Biochemist: This site mixes tyrosine rings, sulfur-containing side chains and exposed backbone with a glutamate and an arginine side by side. How does a nanobody cover the greasy parts while satisfying the polar ones? The target is a thioredoxin-like fold domain-containing protein from Sharpea, possibly just one domain of it.

The target sequence: MKKITWFYMNGCPYCRNGEKAFDEILKEHPEYKAIPISKVDERKEVAFANAHDYYYVPTLYLDEEKAYECSPQDHFDDIKQHFEEVLKKAFE

The starting nanobody: QLQLVESGGGLVQAGGSMRLSCAASRNIDLYVVGWHRQAPGKQRELVAKIRRERISYADSVKGRFTISRDNTKNTVYLQMNSLKVEDTAVYYCAATDPIFMDEYWGQGTQVTVSS

Here is the predicted structure of the unmutated complex.
């Protein structure tokens, strides 16, 4: 399984949608609980976050490669679809 | 409410240089700030963007343009070197709050490159 690195900021509505989407996906796919996930508060881990080439949160990396970066146009269903695609790739 | 004011545009000869400024009404250190341009009859395109230390450029300007910031002045700059006639456009500054993703735009500044 590949590792997911998940960048977020507290107070971000898109990040709350990511959390909600993740919870729904885990209910639908309990096997995804085995995926190693590192959640990174980009305001606490500033140097680590700055070493990664992203602009918006939530952002998901699969190992060393950016797999999804949220955009201003992403609604809950868009965020959930992308999270599910990344989780599936990590689990494979 | 965030306000952005562009300045520094004008007329310049091909091969010349120009620096654009985007002054913000308040702190934008965490914002994604971008320079966009729109030539007559074309769609607006992203030219450069910056967040903290992360910078990217459109291929058409890479090596010629440099985006930078001065956080003490709440200002983002676009240094444009080796200007070409095809760089002629209205240049817009935009800033996006990465938390709420609210997007703010300046009024634009005209850059005209003469041959």
């Amino acid at each position: 399984m590949k590792k997911i690195t998940w960048f977020y900021m507290n107070g971000c509505p898109y990040c709350r949608n990511g959390e909600k989407a993740f919870d729904e996906i885990l209910k639908e796919h309990p096997e995804y609980k085995a995926i190693p996930i590192s959640k990174v508060d980009e305001r606490k881990e500033v140097a680590f976050a700055n070493a990664h080439d992203y602009y918006y949160v939530p952002t998901l990396y699969l190992d060393e490669e950016k797999a999804y970066e949220c955009s201003p146009q992403d609604h809950f269903d868009d965020i959930k679809q992308h999270f599910e695609e990344v989780l599936k790739k990590a689990f494979e | 409410q965030l306000q952005l004011v562009e300045s520094g545009g004008g007329l310049v000869q091909a091969g010349g240089s120009m620096r654009l400024s985007c002054a913000a009404s308040r702190n934008i250190d965490l914002y994604v700030v971008g320079w966009h341009r729109q030539a007559p009859g074309k769609q607006r395109e992203l030219v450069a963007k910056i967040r903290r230390e992360r910078i990217s450029y459109a291929d058409s300007v890479k090596g010629r343009f440099t985006i930078s910031r001065d956080n003490t002045k709440n200002t983002v700059y676009l240094q444009m070197n080796s200007l070409k006639v095809e760089d002629t456009a209205v240049y817009y500054c935009a800033a996006t709050d990465p938390i709420f993703m609210d997007e703010y735009w300046g009024q634009g500044t005209q850059v005209t490159v003469s041959s």

Structural biologist: Every structure and outcome here is a prediction, with no binding measurement behind it. Numbering runs sequentially along each chain and follows no antibody scheme.

Biochemist: The first round is R54M+T96I. In CDR2, Arg54 hydrogen-bonds to the target's Asn50 and Tyr54 backbone and lies against its Tyr54 and Tyr55. In CDR3, Thr96 touches target Tyr56. What happens?

Structural biologist: The pair is expected to reduce affinity greatly, so the starting design remains the running best. No reliable pose emerges. Methionine cannot donate arginine's hydrogen bonds, which may matter, but either swap could be responsible.

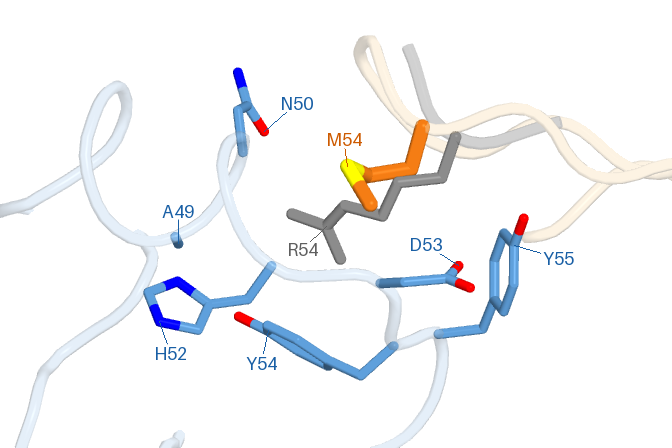
R54M beside target Asn50, Tyr54 and Tyr55, with the old side chain gray, the new one orange and target residues blue. Only one of the repeated predictions is pictured each time, with dashes for its possible hydrogen bonds; only those that persist from model to model count as bonds in the text.

Biochemist: What about L30D, in CDR1? Leu30 only grazes the target's Arg43.

Structural biologist: It is predicted to bind more tightly and becomes the running best. Asp30 forms a salt bridge with Arg43, which also gains a contact with binder Ile99. The new pairing probably outweighs the like charges now close together: Asp30 near target Glu42, and binder Arg52 near Arg43.

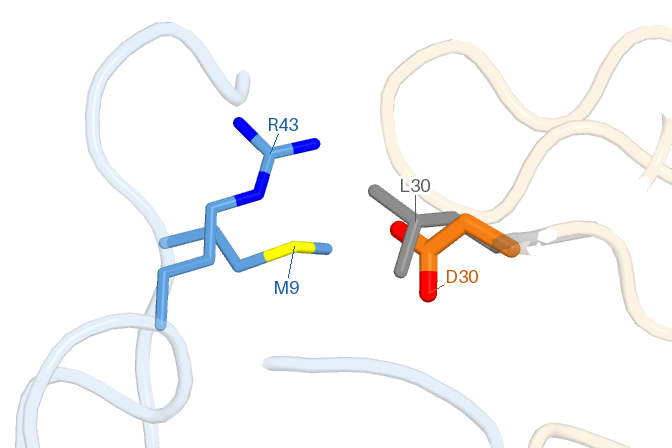
L30D with target Met9 and Arg43.

Biochemist: In CDR3, Phe100 rests on the target's Pro13. How does F100Y fare?

Structural biologist: It ranks about the same and is not kept. Tyrosine rests on that proline too, suggesting that the ring makes the contact and the hydroxyl adds little.

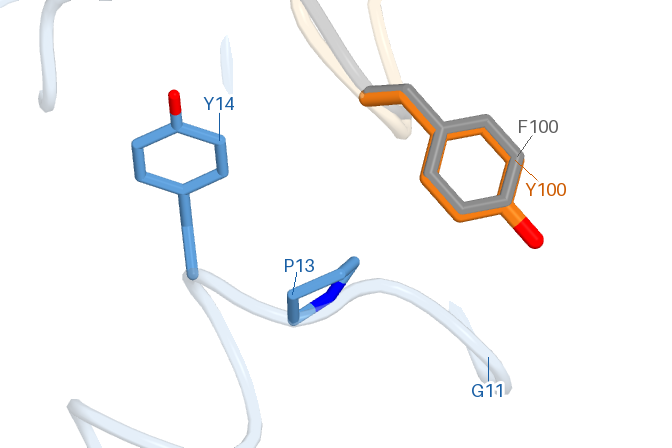
F100Y near target Gly11, Pro13 and Tyr14.

Biochemist: Next is I50V+I99L. Ile50, in CDR2, brushes target Tyr55, while Ile99, in CDR3, contacts target Met9, Cys12 and Arg43.

Structural biologist: The calculation favors this pair, and both swaps join the running best. Val50 still hardly reaches Tyr55, and Leu99 keeps Met9 and Cys12 but leaves Arg43. Leucine might fit the sulfur-containing patch more comfortably, though the contacts neither explain the gain nor separate the swaps.

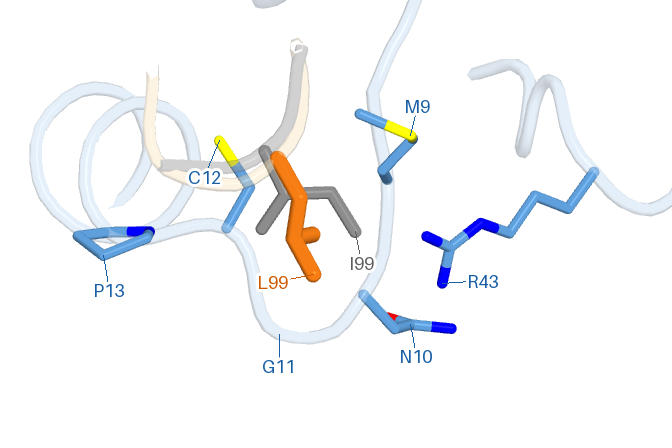
I99L among target Met9, Cys12, Pro13 and Arg43.

Biochemist: Lys49, in CDR2, lies against target Tyr55. What does K49A do?

Structural biologist: It is predicted to bind far more weakly, so lysine stays. Ala49 still touches Tyr55 and makes a backbone hydrogen bond to it, but binder Ile55 loses its own backbone bond to that residue. Lysine's long chain may help seat the tyrosine against CDR2.

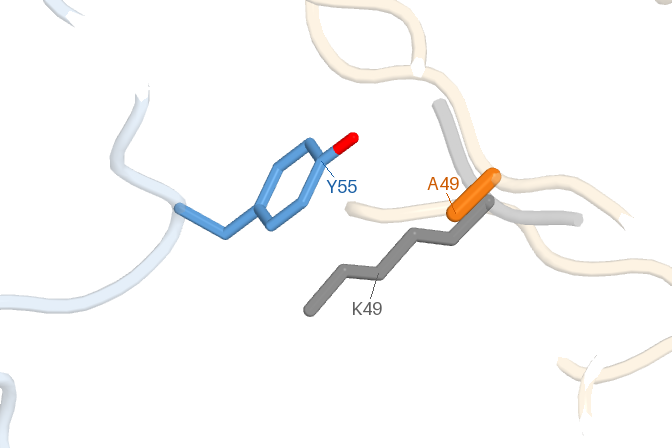
K49A beside target Tyr55.

Biochemist: And R51Y+S56T, both in CDR2? Arg51 forms a salt bridge with target Glu42, lies against target Tyr55 and hydrogen-bonds to its backbone. Ser56 bonds to Tyr55 through both backbone and side chain.

Structural biologist: That design ranks lower and is set aside. Thr56 preserves serine's bonds, and Tyr51 stays on Tyr55 but offers Glu42 only a hydrogen bond. Losing the charge there is a plausible cost, even though binder Arg52 and Arg54 pick up new interactions with Glu42. Threonine's share is unresolved.

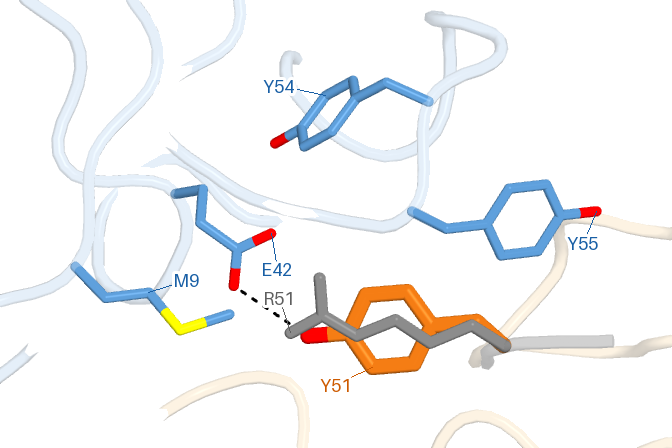
R51Y with target Glu42, Tyr54 and Tyr55.

Biochemist: Take R54Y+P98V. Arg54 now bonds to the target's Ala49 backbone as well as its earlier partners, and Pro98, in CDR3, touches target Met9.

Structural biologist: The calculation strongly disfavors it, and the running best stands. The new tyrosine lies along target Asp53, Tyr54 and Tyr55 without arginine's hydrogen bonds. Val98 meets target Tyr56 instead of Met9, and binder Ile55 loses its backbone bond. Lost polar contacts, a looser CDR3 without proline, or both could account for it.

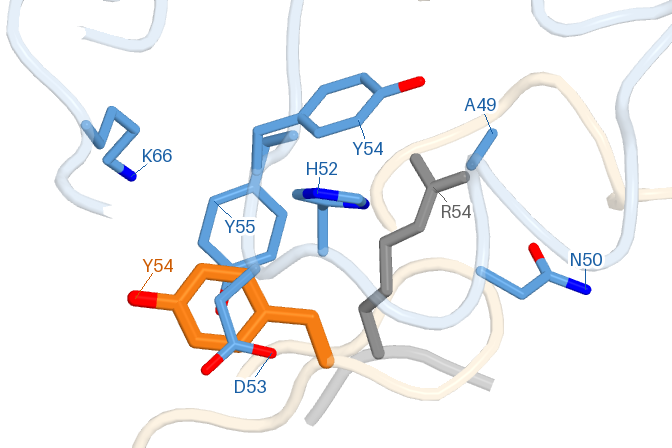
R54Y alongside target Asn50, Asp53, Tyr54 and Tyr55.

Biochemist: How about R51I+E53L? Arg51 holds target Glu42 and Tyr55, and its CDR2 neighbor Glu53 scarcely meets target Asn50.

Structural biologist: Predicted affinity falls sharply, and neither swap is kept. Ile51 touches Tyr55 but makes neither the salt bridge nor the backbone bond, while Leu53 settles against Asn50. Binder Arg54 pairs with Glu42 instead, apparently without making up for the combined change.

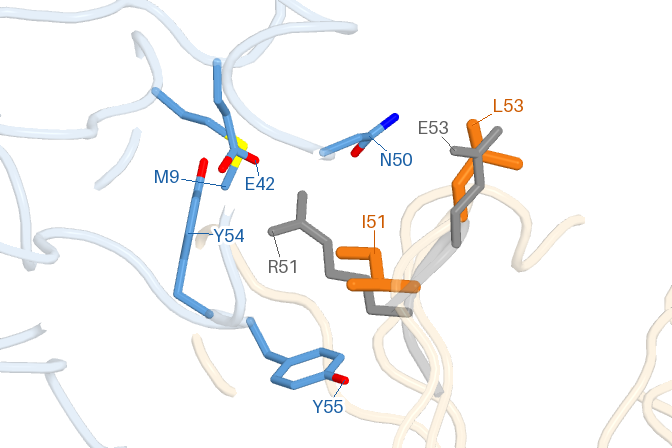
R51I+E53L near target Glu42, Asn50 and Tyr55.

Biochemist: This round is V32M+R52K. Val32, in CDR1, sits against target Tyr55 and Tyr56. Arg52, in CDR2, pairs with target Glu42, close to target Arg43.

Structural biologist: It ranks far lower and is dropped. The complex cannot be placed with confidence, so any reason is tentative: methionine may crowd the tyrosines, or lysine may not reproduce arginine's pairing geometry.

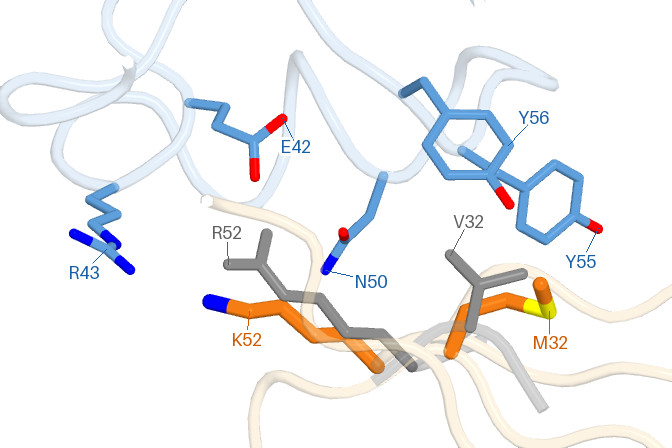
V32M+R52K with target Glu42, Arg43, Tyr55 and Tyr56.

Biochemist: What of R52Y+S56D? Arg52 has that salt bridge to target Glu42, and Ser56 its hydrogen bonds to target Tyr55.

Structural biologist: Much weaker binding is predicted, leaving the running best unchanged. Tyr52 loses the bridge and merely skims target Asn50. Asp56 retains only the backbone bond to Tyr55, while binder Arg54 gains one. Either lost side-chain interaction could contribute.

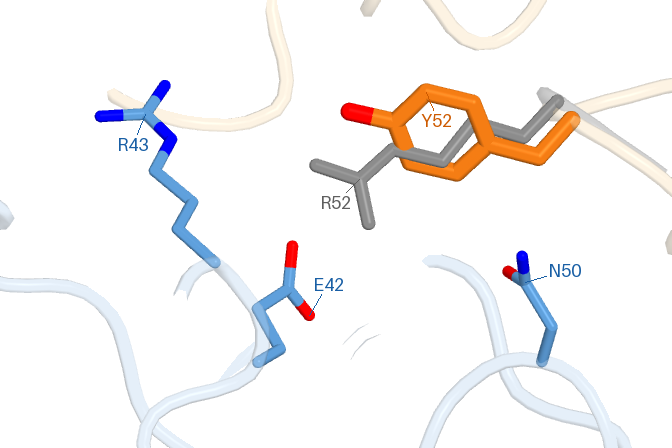
R52Y near target Glu42, Arg43 and Asn50.

Biochemist: And S56R alone, replacing the same serine that bonds to target Tyr55?

Structural biologist: Expected affinity is about level, and serine stays. Arg56 keeps the backbone bond and trades the side-chain bond for a salt bridge with target Asp53, but it also approaches the target's positive Lys66. Gains and costs may cancel.

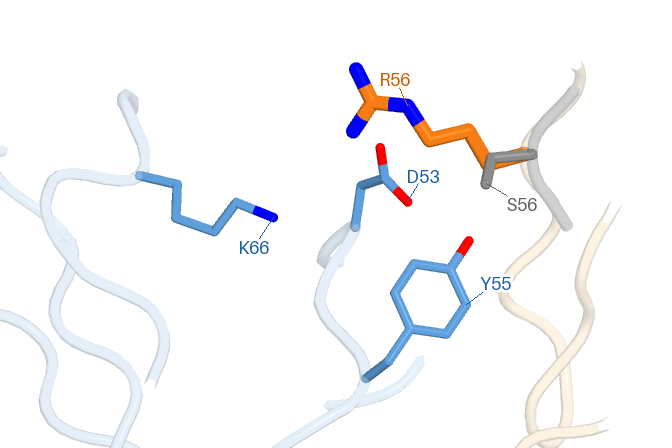
S56R with target Asp53, Tyr55 and Lys66.

Biochemist: In CDR3, Leu99 touches target Met9 and Cys12, and Phe100 touches target Pro13. What comes of L99F+F100Y?

Structural biologist: The pair is expected to enhance affinity and becomes the running best. Phe99 spreads across target Met9, Gly11, Cys12 and Pro13, while Tyr100 remains on Pro13. Since F100Y alone changes little in an earlier design, the broader coverage by Phe99 is the likelier cause.

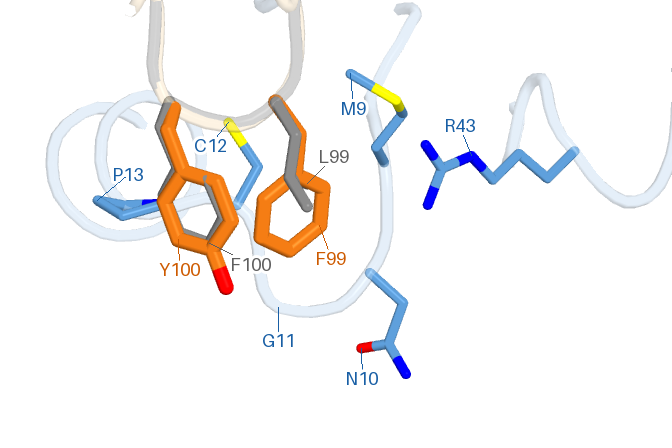
L99F+F100Y against target Met9, Gly11, Cys12 and Pro13.

Biochemist: Then Y100W+M101L. Tyr100 rests on target Pro13, and Met101, also in CDR3, nestles among target Tyr14, Tyr56, Cys70, Ser71 and Pro72.

Structural biologist: This is heavily disfavored by the calculation and goes no further. Trp100 keeps the proline contact, but Leu101 no longer reaches Cys70 or Ser71. Branched leucine may fit less well than flexible methionine, although tryptophan's bulk could also cost something.

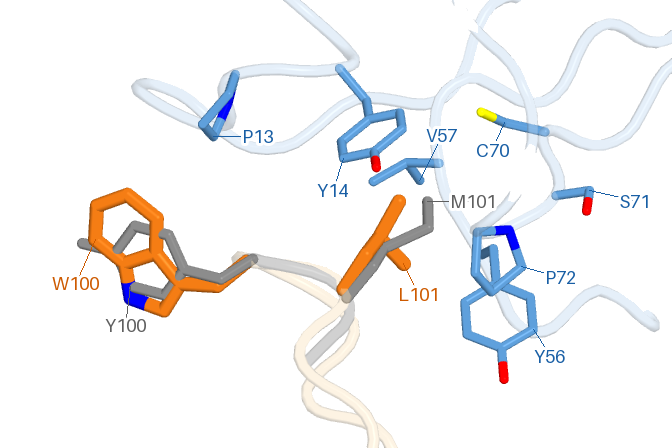
Y100W+M101L among target Pro13, Tyr14, Tyr56, Cys70 and Pro72.

Biochemist: How does F99Y+Y100P compare? Phe99 covers the target's Met9, Gly11, Cys12 and Pro13, and Tyr100 shares that proline.

Structural biologist: It ranks far below the running best and is discarded. There is no trustworthy pose to inspect. Proline removes an aromatic ring and constrains the loop, and the hydroxyl of Tyr99 may be awkward to bury, but both explanations are conjecture.

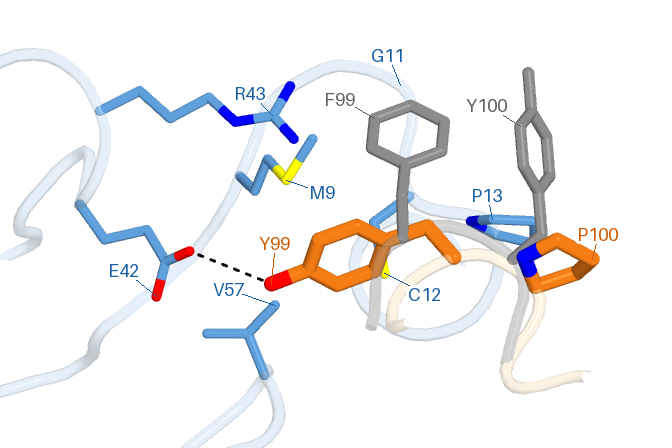
F99Y+Y100P with target Met9, Gly11, Cys12 and Pro13.

Biochemist: Consider K49W+M101Y. Lys49 lies on target Tyr55, and Met101 occupies the patch around target Tyr14, Tyr56 and Pro72.

Structural biologist: The pair is expected to reduce affinity substantially, so neither is adopted. Trp49 still touches Tyr55. Tyr101 keeps methionine's partners and adds hydrogen bonds to the backbone of target Val57 and Cys70. Binder Arg54 loses a recently gained bond to the target's His52 backbone, but the contacts hardly explain so large a drop.

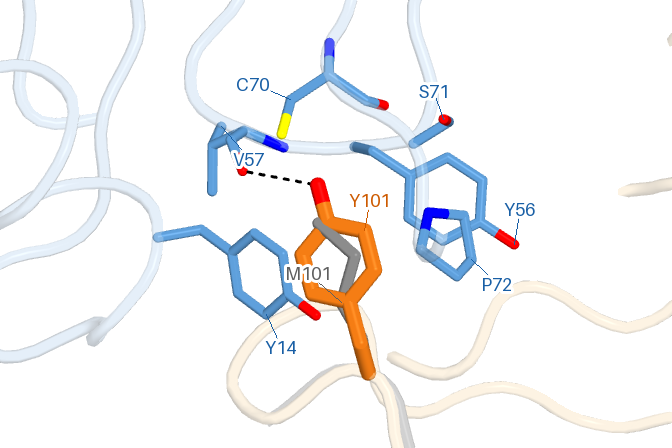
M101Y among target Tyr14, Tyr56, Val57, Cys70 and Pro72.

Biochemist: What about R54N? Arg54 bonds to target Asn50 and the backbone of target Ala49, His52 and Tyr54, and leans on the target's Tyr54 and Tyr55.

Structural biologist: The calculation rates them about equally, and arginine is retained. Asn54 keeps the His52 and Tyr54 backbone bonds and the Tyr55 contact. That suggests hydrogen bonding matters more here than charge, consistent with the earlier methionine and tyrosine designs.

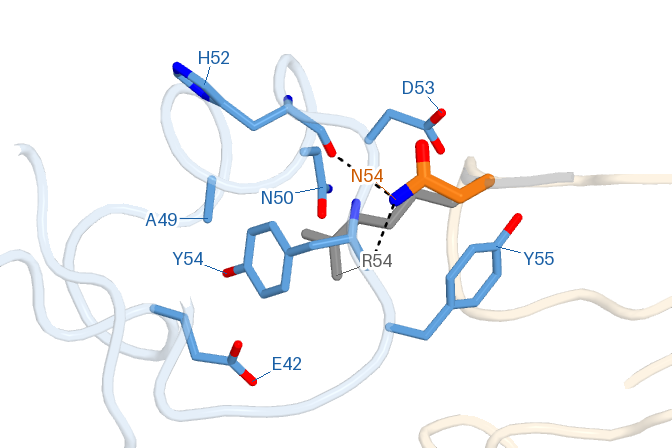
R54N beside target His52, Tyr54 and Tyr55.

Biochemist: And R51E? Arg51 pairs with target Glu42 and holds target Tyr55 by packing and a bond to its backbone.

Structural biologist: It is predicted to bind far more weakly, so arginine remains. No dependable pose results, but glutamate would replace attraction to Glu42 with repulsion and could not donate the backbone bond. This single swap supports the suspicion that losing Arg51 hurts the tyrosine and isoleucine designs too.

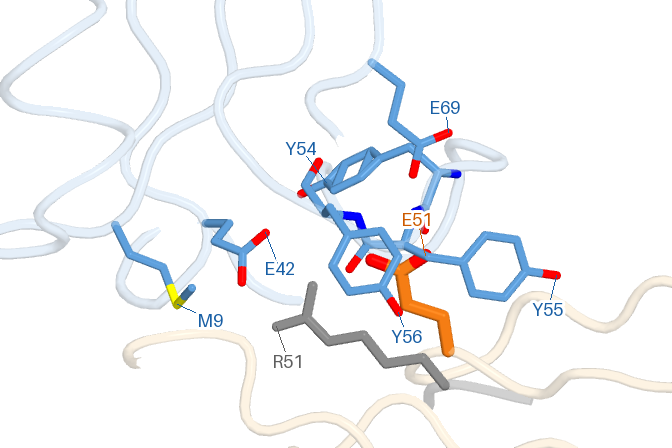
R51E laid onto the earlier design's pose, near target Glu42, Tyr54 and Tyr55.

Biochemist: What does K49W do by itself, where Lys49 meets target Tyr55?

Structural biologist: It ranks much lower and is not kept. Trp49 still touches Tyr55, so the contacts give no clear reason. With alanine also disfavored, the position may need lysine's slender shape or its charge. This swap could account for the K49W+M101Y result, leaving the effect of Tyr101 unknown.

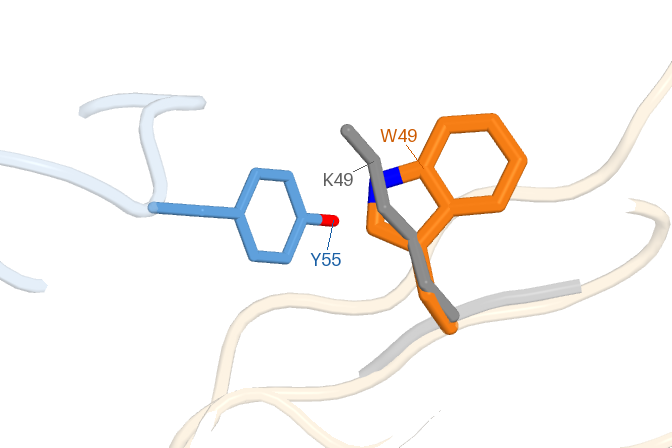
K49W beside target Tyr55.

Biochemist: Which design comes out best overall?

Structural biologist: The one carrying L30D+I50V+I99F+F100Y. It ranks far higher than the start, and its interface is predicted with confidence.

Its sequence: QLQLVESGGGLVQAGGSMRLSCAASRNIDDYVVGWHRQAPGKQRELVAKVRRERISYADSVKGRFTISRDNTKNTVYLQMNSLKVEDTAVYYCAATDPFYMDEYWGQGTQVTVSS

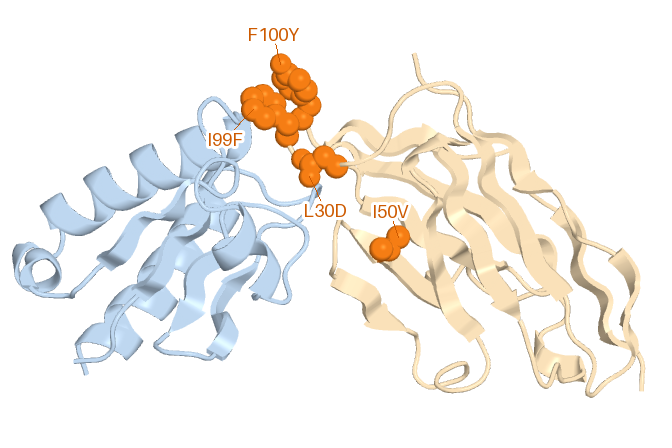
The whole final complex, with the target pale blue, the binder pale orange and side chains that differ from the start as orange spheres.

Biochemist: So what does this target want from a binder?

Structural biologist: The predictions favor complementary charges at the target's Glu42 and Arg43: binder Arg51 and Arg52 for the glutamate, and Asp30 for the arginine. Single swaps support Arg51 and Asp30, whereas Arg52 changes only in pairs.

Around target Tyr55, they favor keeping binder Lys49, a hydrogen-bond donor such as arginine or asparagine at 54, and the backbone bonds from 55 and 56. In CDR3, they favor phenylalanine at 99 across the target's Met9 to Pro13 stretch, and phenylalanine or tyrosine at 100. Binder Val32, Thr96, Pro98 and Met101 complete the packing, though no swap isolates their individual worth.

The clearest things to avoid are reversing the charge at binder position 51 and putting alanine or tryptophan at 49. Designs that give up CDR2 salt bridges or hydrogen bonds for plain packing are also disfavored, even when they still touch the same part of the target.